A nanobody against a Vibrio Sel1 repeat family protein

This site on a Vibrio Sel1 repeat family protein posed a mixed chemical problem. A binder had to cover nonpolar side chains on helices while finding partners for the amides and charges around them, which are costly to bury unpaired.

Target sequence: MKLMAVFFLFFIYSTSSFSKELFAMENETEVRLCNNYKDIHHCFTGNIESKSDKDRLGAIVVYLNNYEKLHKLYDYNEILLNLSEMTYKRNFNALILEASIYYQGFHVDRDVNKSVALLKKVPEGKYSAATYGLLGKIYLYILNSNDKNSKKNELYILAKQSFYNSHLMGEESSTRALAFIMLKYGAKDDFIEAGKLLEYLASKGNKEDMDSYEKYQGYSTKILDDVD

Starting nanobody: EVQLVESGGGVVQPGRSLRLSCAASGFTFRYYIMHWVRQAPGKGLEWIGNILYKGNTDYNPSLKSLVTISRDDSTNTLYLQMNSLRAEDTAIYYCARTTFLRFLFGFEGIDSWGKGTLVTVSS

The predicted pose of the binder on its target:
Amino acid sequence: MKLMAVFFLFFIYSTSSFSKELFAMENETEVRLCNNYKDIHHCFTGNIESKSDKDRLGAIVVYLNNYEKLHKLYDYNEILLNLSEMTYKRNFNALILEASIYYQGFHVDRDVNKSVALLKKVPEGKYSAATYGLLGKIYLYILNSNDKNSKKNELYILAKQSFYNSHLMGEESSTRALAFIMLKYGAKDDFIEAGKLLEYLASKGNKEDMDSYEKYQGYSTKILDDVD
Amino acid sequence: EVQLVESGGGVVQPGRSLRLSCAASGFTFRYYIMHWVRQAPGKGLEWIGNILYKGNTDYNPSLKSLVTISRDDSTNTLYLQMNSLRAEDTAIYYCARTTFLRFLFGFEGIDSWGKGTLVTVSS
């Protein structure tokens, strides 16, 4: 489809800047570690016992991205134990990786509370835009899962704060998420602030953001009329 | 090599239900997160939801009450059940795949897309 092909190429080139953190660049981690190895098996075994925590954590990333092949040769429980050693020592990238494992339920039972607890062990001054974004997504999941939760307002505030911090660090996907939750769950002040976020995003020329702002403008006109 | 083929689209009357399918091949289906995404005429992409490795689901909160995502790992098939269809649900519906790390990137993390199936909701 011509429209889809054109949009897809635009999406690939320009819609956001990826963090260079371990979690952001799947192919970069594998290329960095495996460039000088015969195959993925030798790359993994050559790095899983590395003295470098960065390289050892990279081997765990290689394992997770090649799970189908590597779990037959190396027990996943040994990977989880290796990762837990690093999280016990407060390695921040290991904490984020383990939090993502439990958020997604990657061959473990999904445990979003454990995921939040792991992320909270990282000092907020050490959070990346991606870390705040992940935390915001987790709070949004909990909020969206609880129809009659008495903590609904608290969860909204936590999700909003997380996405706001990620947004301030330049992560546009969090800017969109922030605007969305403000429109869905927020009060009047949040509705107005969401409009400013959507206008900002639309000014950059992305078609989806322009469509979102146009939809907001129709909504805001109707709501303002009803207030009177 | 990786192929995602949606089916089940067509013309449907408002208020009706529709079930879309996505046949997956060229990879071990149960090891991947699968998504449904739609695009209404002249609009941008809208994420509907995903289904995780052990069947847990995440949904767009605006669509949560209208849709259900399921997977059958024995037949390598992803499903989207849509209920109480409205004219605004007219769109091309895509299935999409992402991996563990790419999941963190939203749409940017999707590494494979189907060609889509058109759903038209009209009288």
């Amino acid at each position: 489809m011509k429209l889809m092909a054109v949009f897809f190429l635009f999406f690939i080139y320009s819609t956001s800047s990826f963090s260079k953190e371990l979690f952001a660049m799947e192919n970069e981690t594998e290329v960095r570690l495996c460039n000088n190895y015969k195959d993925i098996h030798h790359c993994f075994t050559g790095n899983i016992e590395s003295k470098s925590d960065k390289d050892r954590l990279g081997a765990i990333v290689v394992y997770l991205n090649n799970y189908e092949k590597l779990h037959k040769l190396y027990d996943y429980n040994e990977i989880l134990l290796n990762l837990s050693e690093m999280t016990y020592k407060r390695n921040f990238n290991a904490l984020i990786l383990e939090a993502s494992i439990y958020y997604q339920g990657f061959h473990v039972d999904r445990d979003v509370n454990k995921s939040v607890a792991l992320l909270k062990k990282v000092p907020e001054g050490k959070y990346s835009a991606a870390t705040y974004g992940l935390l915001g997504k987790i709070y949004l999941y909990i909020l969206n899962s609880n129809d009659k939760n008495s903590k609904k307002n608290e969860l909204y505030i936590l999700a909003k704060q997380s996405f706001y911090n990620s947004h301030l660090m330049g992560e546009e996907s969090s800017t969109r998420a922030l605007a969305f939750i403000m429109l869905k769950y927020g009060a009047k002040d949040d509705f107005i602030e969401a409009g400013k976020l959507l206008e900002y995003l639309a000014s950059k020329g992305n078609k989806e953001d322009m469509d979102s702002y146009e939809k907001y403008q129709g909504y805001s006109t109707k709501i303002l009329d009803d207030v009177d | 090599e990786v192929q995602l083929v949606e089916s089940g689209g067509g013309v449907v009357q408002p208020g009706r239900s529709l079930r879309l399918s996505c046949a997956a091949s060229g990879f071990t289906f149960r090891y991947y997160i699968m998504h449904w995404v739609r695009q209404a005429p002249g609009k941008g992409l809208e994420w509907i939801g995903n289904i995780l490795y052990k069947g847990n689901t995440d949904y767009n909160p605006s669509l949560k009450s209208l849709v259900t995502i399921s997977r059958d790992d024995s037949t390598n098939t992803l499903y989207l059940q849509m209920n109480s269809l409205r004219a605004e649900d007219t769109a091309i519906y895509y299935c999409a795949r992402t991996t563990f790390l790419r999941f963190l990137f939203g749409f940017e993390g999707i590494d494979s897309w189907g060609k889509g199936t058109l759903v038209t909701v009209s009288s």

All structures and binding changes here were computational predictions, not observations. Each mutant was built on the parent, meaning the best nanobody so far, and compared with it.

1. The first mutant combined p.Thr28Tyr and p.Ile33Thr in CDR1. Thr28 had hydrogen-bonded to target Glu68, while Ile33 only grazed target Gln104. Predicted binding was far weaker, and no reliable pose emerged. Tyrosine may have been too long to reproduce threonine's hydrogen bond, but either substitution could have been responsible.

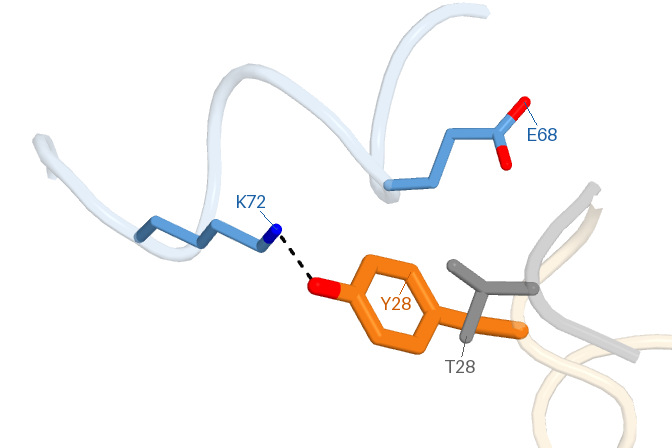
Binder p.Thr28Tyr is shown with the old side chain gray, the new one orange, and target Glu68 and Lys72 blue. Dashes in these pictures mark polar contacts in a single prediction; the text counts only contacts that most of the models share.

2. Next, p.Thr28Ile accompanied p.Phe103Asn, replacing the hydroxyl partner of target Glu68 and a CDR3 ring that lay against target Tyr103 and Gln104. The predicted effect was strongly negative. The nanobody could not be placed confidently, plausibly because isoleucine lacks a hydroxyl, because asparagine offers little packing surface, or both.

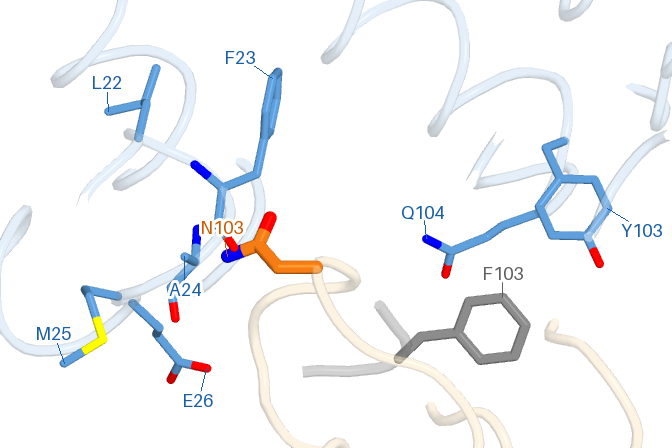
Binder p.Phe103Asn is laid onto the parent's pose near target residues including Tyr103 and Gln104.

3. Substitutions p.Asp58Ala and p.Phe107Trp came together. In CDR2, Asp58 had formed a salt bridge with target Arg110 and touched target Tyr141; in CDR3, Phe107 had brushed target Phe11. The pair was computed to be highly unfavorable and gave no dependable pose. Removing the charge was a plausible cause, although the larger ring could have contributed.

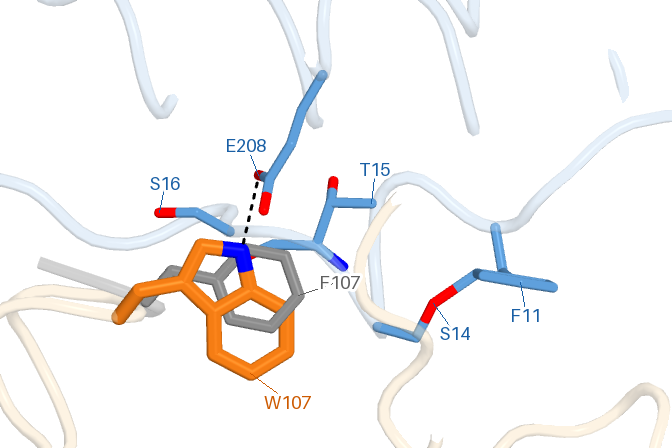
Binder p.Phe107Trp appears with target Phe11, Ser14, Thr15, Ser16 and Glu208.

4. Two CDR3 rings were replaced through p.Phe100Leu and p.Phe107Leu. Phe100 had nestled among target Leu64, Leu97, Ser100, Ile101, Gln104 and Phe106, whereas Phe107 scarcely reached target Phe11. Predicted binding was much weaker, with no trustworthy pose. Leucine may have underfilled the space around position 100, though neither substitution was tested alone.

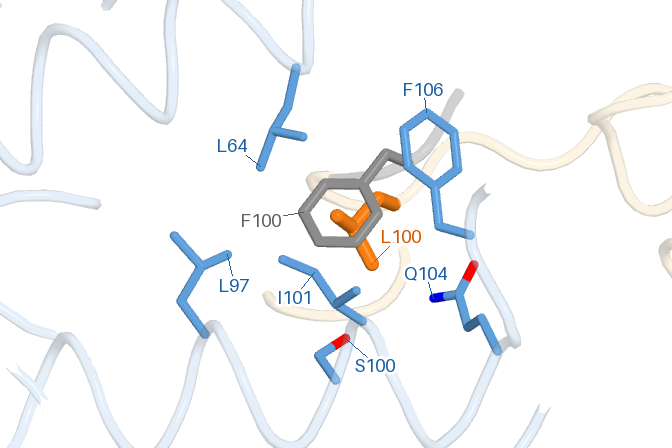
Binder p.Phe100Leu is drawn among target Leu64, Leu97, Ser100, Ile101, Gln104 and Phe106.

5. The single substitution p.Asn56Trp changed a CDR2 residue that rested against target Arg110. Its predicted effect was strongly negative. No convincing complex was obtained, suggesting that the bulky indole did not fit where a small polar side chain had sat.

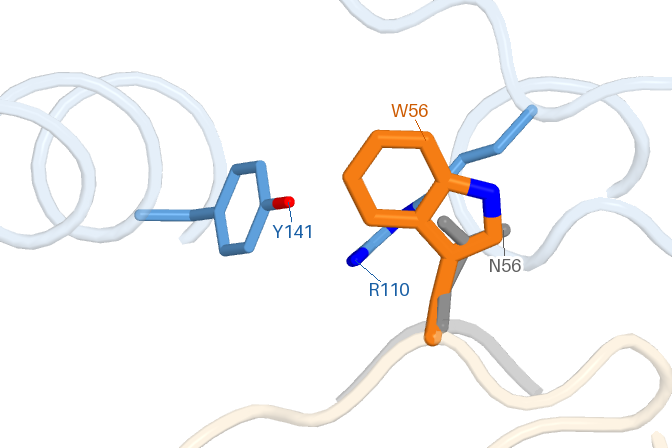
Binder p.Asn56Trp is shown beside target Arg110 and Tyr141.

6. At the same position, p.Asn56Asp exchanged the amide beside target Arg110 for a carboxylate. Predicted binding was essentially unchanged, so the starting design remained the parent. Asp56 still lay against the arginine, without forming a salt bridge. Elsewhere, binder Tyr31 gained a hydrogen bond to target His71, and binder Glu108 met target Tyr13. Size seemed to matter more than charge at position 56.

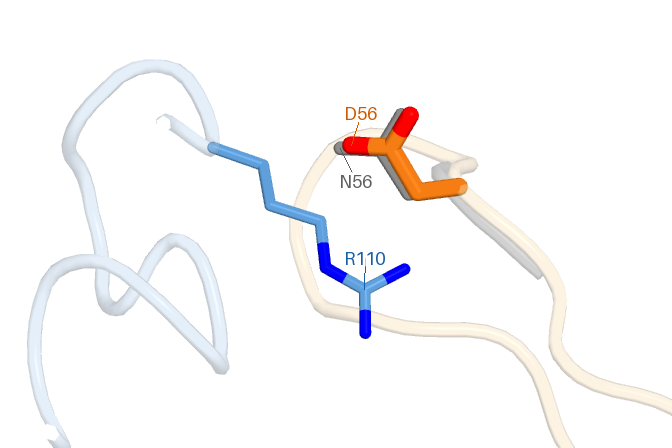
Binder p.Asn56Asp is shown beside target Arg110.

7. This mutant paired p.Arg30Lys in CDR1 with p.Phe107Leu. Arg30 had no persistent target contact, and Phe107 had only its glancing one with target Phe11. The predicted effect was positive, and both substitutions entered the parent. Neither new residue engaged the target steadily, so the contacts did not explain the gain. Tolerance of Leu107 here pointed to p.Phe100Leu as the likelier problem in mutant 4.

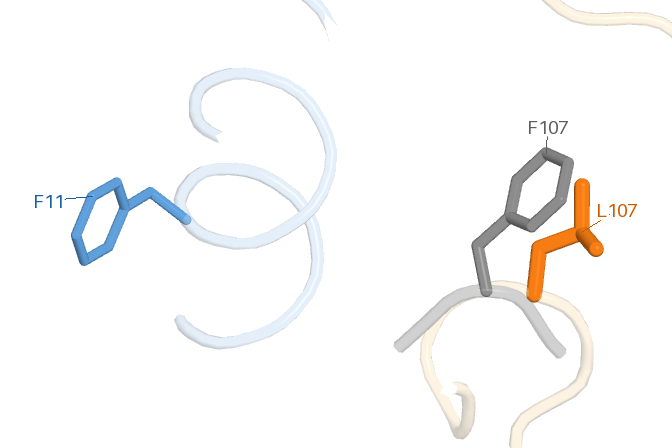
Binder p.Phe107Leu appears with target Phe11.

8. Substitution p.Phe29Ile altered a CDR1 residue with no lasting hold on the target. It was computed to be favorable and was carried forward. Ile29 made no steady contact either, but binder Tyr53 gained a hydrogen bond to target Gln104 and packing against target His107, and the backbone of binder Leu101 hydrogen-bonded to target Asn65. Binder Thr28 and Pro61 lost packing against target Glu68 and Asn144, respectively. The smaller side chain may have let the loops settle differently.

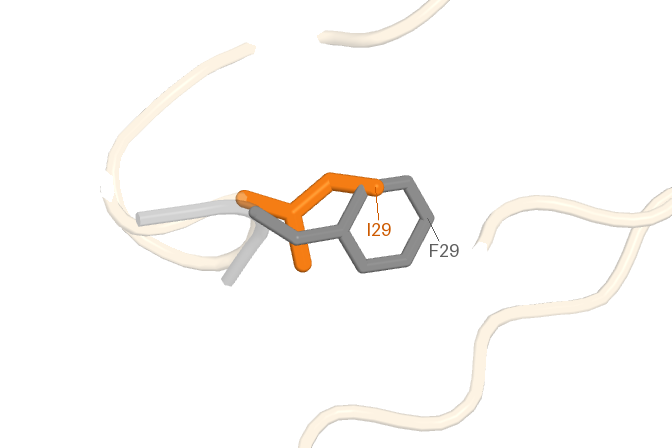
Binder p.Phe29Ile is shown with no target residue close enough to draw.

9. In CDR2, p.Tyr53Pro replaced a tyrosine that hydrogen-bonded to target Gln104 and lay across target Gln104, Phe106 and His107. Predicted binding was far weaker. Pro53 kept only the histidine contact, the pose shifted, and binder Tyr31, Leu52 and Asn56 each lost a contact. Losing the ring and hydroxyl probably mattered, and proline may also have distorted the loop.

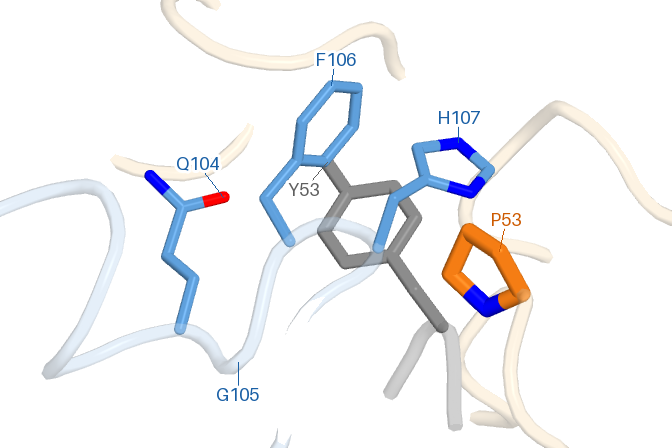
Binder p.Tyr53Pro is drawn with target Gln104, Gly105, Phe106 and His107.

10. With p.Phe27Tyr, a hydroxyl was added to a CDR1 ring that just reached target Glu68. The predicted effect was neutral, and the parent was retained. Tyr27 remained equally peripheral, its hydroxyl apparently finding no useful partner on the target.

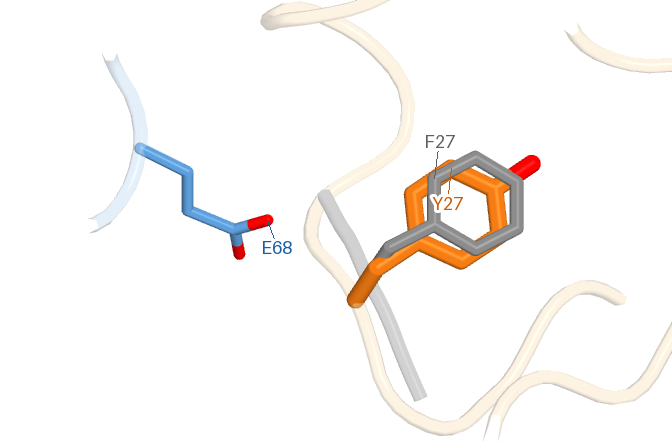
Binder p.Phe27Tyr appears near target Glu68.

11. Substitution p.Tyr53His put a smaller aromatic ring in place of the tyrosine spanning target Gln104, Phe106 and His107. It was computed to be unfavorable. His53 kept the latter two contacts but lost the glutamine, the nanobody shifted, and binder Tyr31 and Asn56 parted from target His107 and Arg110, respectively. The penalty was smaller than with proline, suggesting that a ring helped but tyrosine's full reach mattered too.

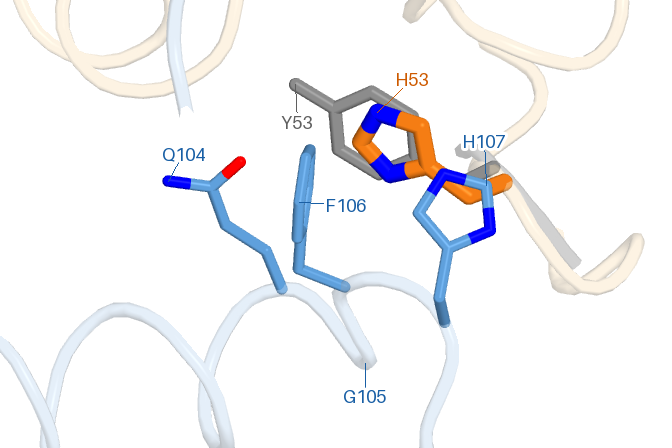
Binder p.Tyr53His is drawn with target Gln104, Gly105, Phe106 and His107.

12. Substitutions p.Lys30Leu and p.Leu52Gln were combined. Lys30 had skimmed target His107, while Leu52 in CDR2 had pressed against target Gln104 and Arg110. Weaker binding was predicted. Leu30 stayed marginal, and Gln52 made only faint contact with those two partners. Lost nonpolar packing at position 52 was the likelier explanation, although it was not isolated.

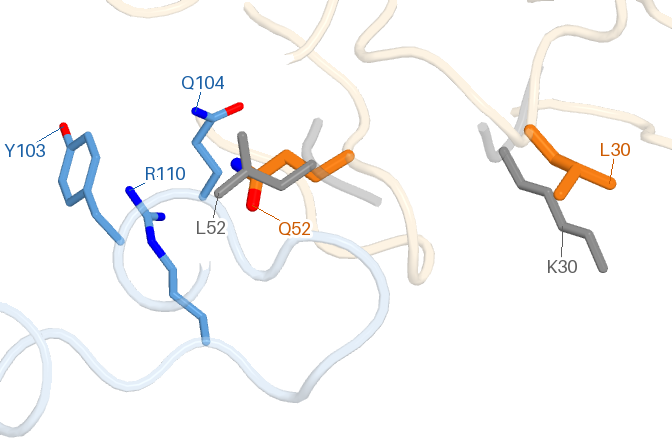
Binder p.Leu52Gln and p.Lys30Leu are shown with target Tyr103, Gln104 and Arg110.

13. Here p.Asp58Ser was joined by p.Gly106Tyr in CDR3. Asp58 had paired with target Arg110, and Gly106 had no stable target contact. The predicted effect was negative. In a shifted pose, Ser58 had no steady partner, while Tyr106 touched target Ser173 and made a backbone hydrogen bond to target Lys137. Binder Tyr32 and Leu101 lost hydrogen bonds. The new contacts apparently did not offset the losses, which included the salt bridge.

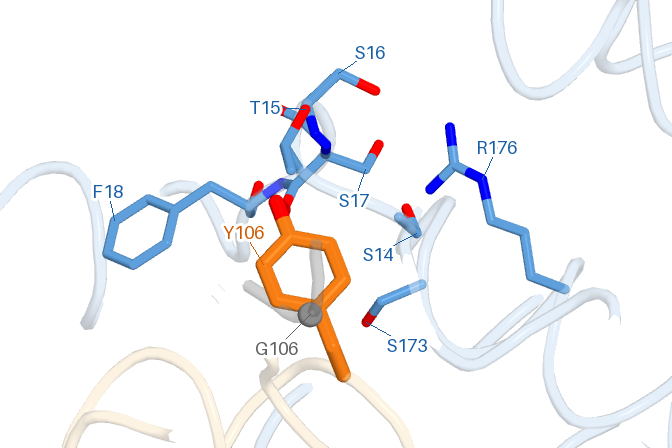
Binder p.Gly106Tyr appears with target Ser14 through Phe18, Ser173 and Arg176.

14. This mutant carried p.Tyr31Trp in CDR1 and p.Lys54Asp in CDR2. Tyr31 had contacted target Tyr67, Glu68, His71 and His107; Lys54 had touched target His107 and Val108 and formed a salt bridge with target Asp109. The combination was computed to be highly unfavorable. Trp31 kept all four neighbors but lost tyrosine's hydrogen bond to target His71, and Asp54 disengaged. Repulsion between the two aspartates was a likely contributor, though the substitutions were not separated.

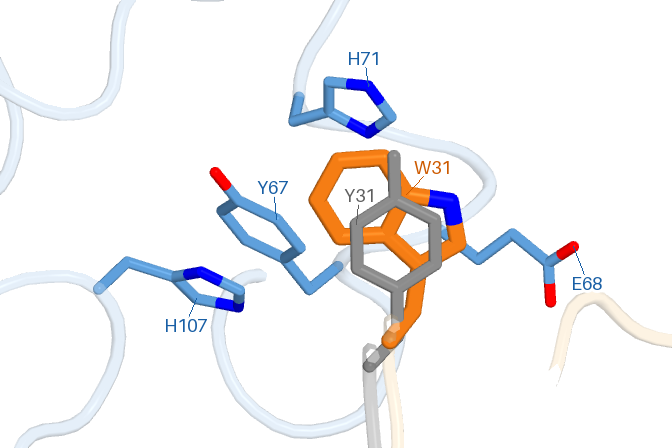
Binder p.Tyr31Trp is drawn with target Tyr67, Glu68, His71 and His107.

The best design overall was mutant 8, carrying p.Phe29Ile, p.Arg30Lys and p.Phe107Leu. Its modelled interface was confident, and its predicted binding was far stronger than the starting nanobody's.

Final nanobody: EVQLVESGGGVVQPGRSLRLSCAASGFTIKYYIMHWVRQAPGKGLEWIGNILYKGNTDYNPSLKSLVTISRDDSTNTLYLQMNSLRAEDTAIYYCARTTFLRFLFGLEGIDSWGKGTLVTVSS

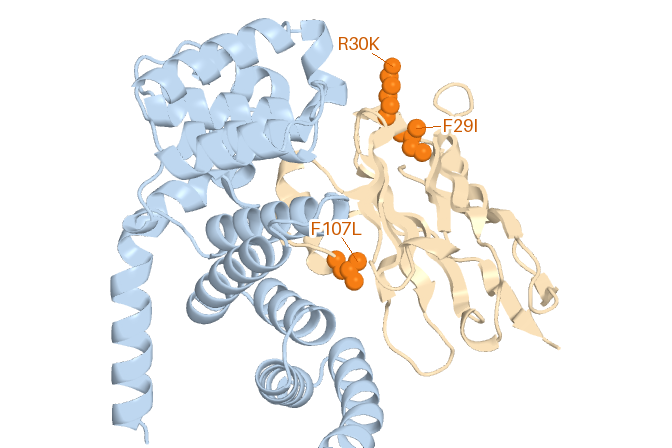
The final complex shows the target in pale blue, the binder in pale orange, and side chains differing from the start as orange spheres.

The predictions favored a binder that surrounded target Gln104 with aromatic and nonpolar side chains: Phe100, Phe103, Leu52 and Tyr53, of which only the tyrosine was tested alone. They also favored complementary charges, with binder Lys54 facing target Asp109 and binder Asp58 facing target Arg110, and a small polar residue at binder position 56. Hydroxyl-bearing binder Thr28, Tyr31 and Tyr32 supplied hydrogen bonds around target Glu68 and His71. The computed gains came from conservative substitutions at positions with little direct contact, while the predictions argued against shrinking the central rings, adding bulk at position 56, and removing or reversing the paired charges.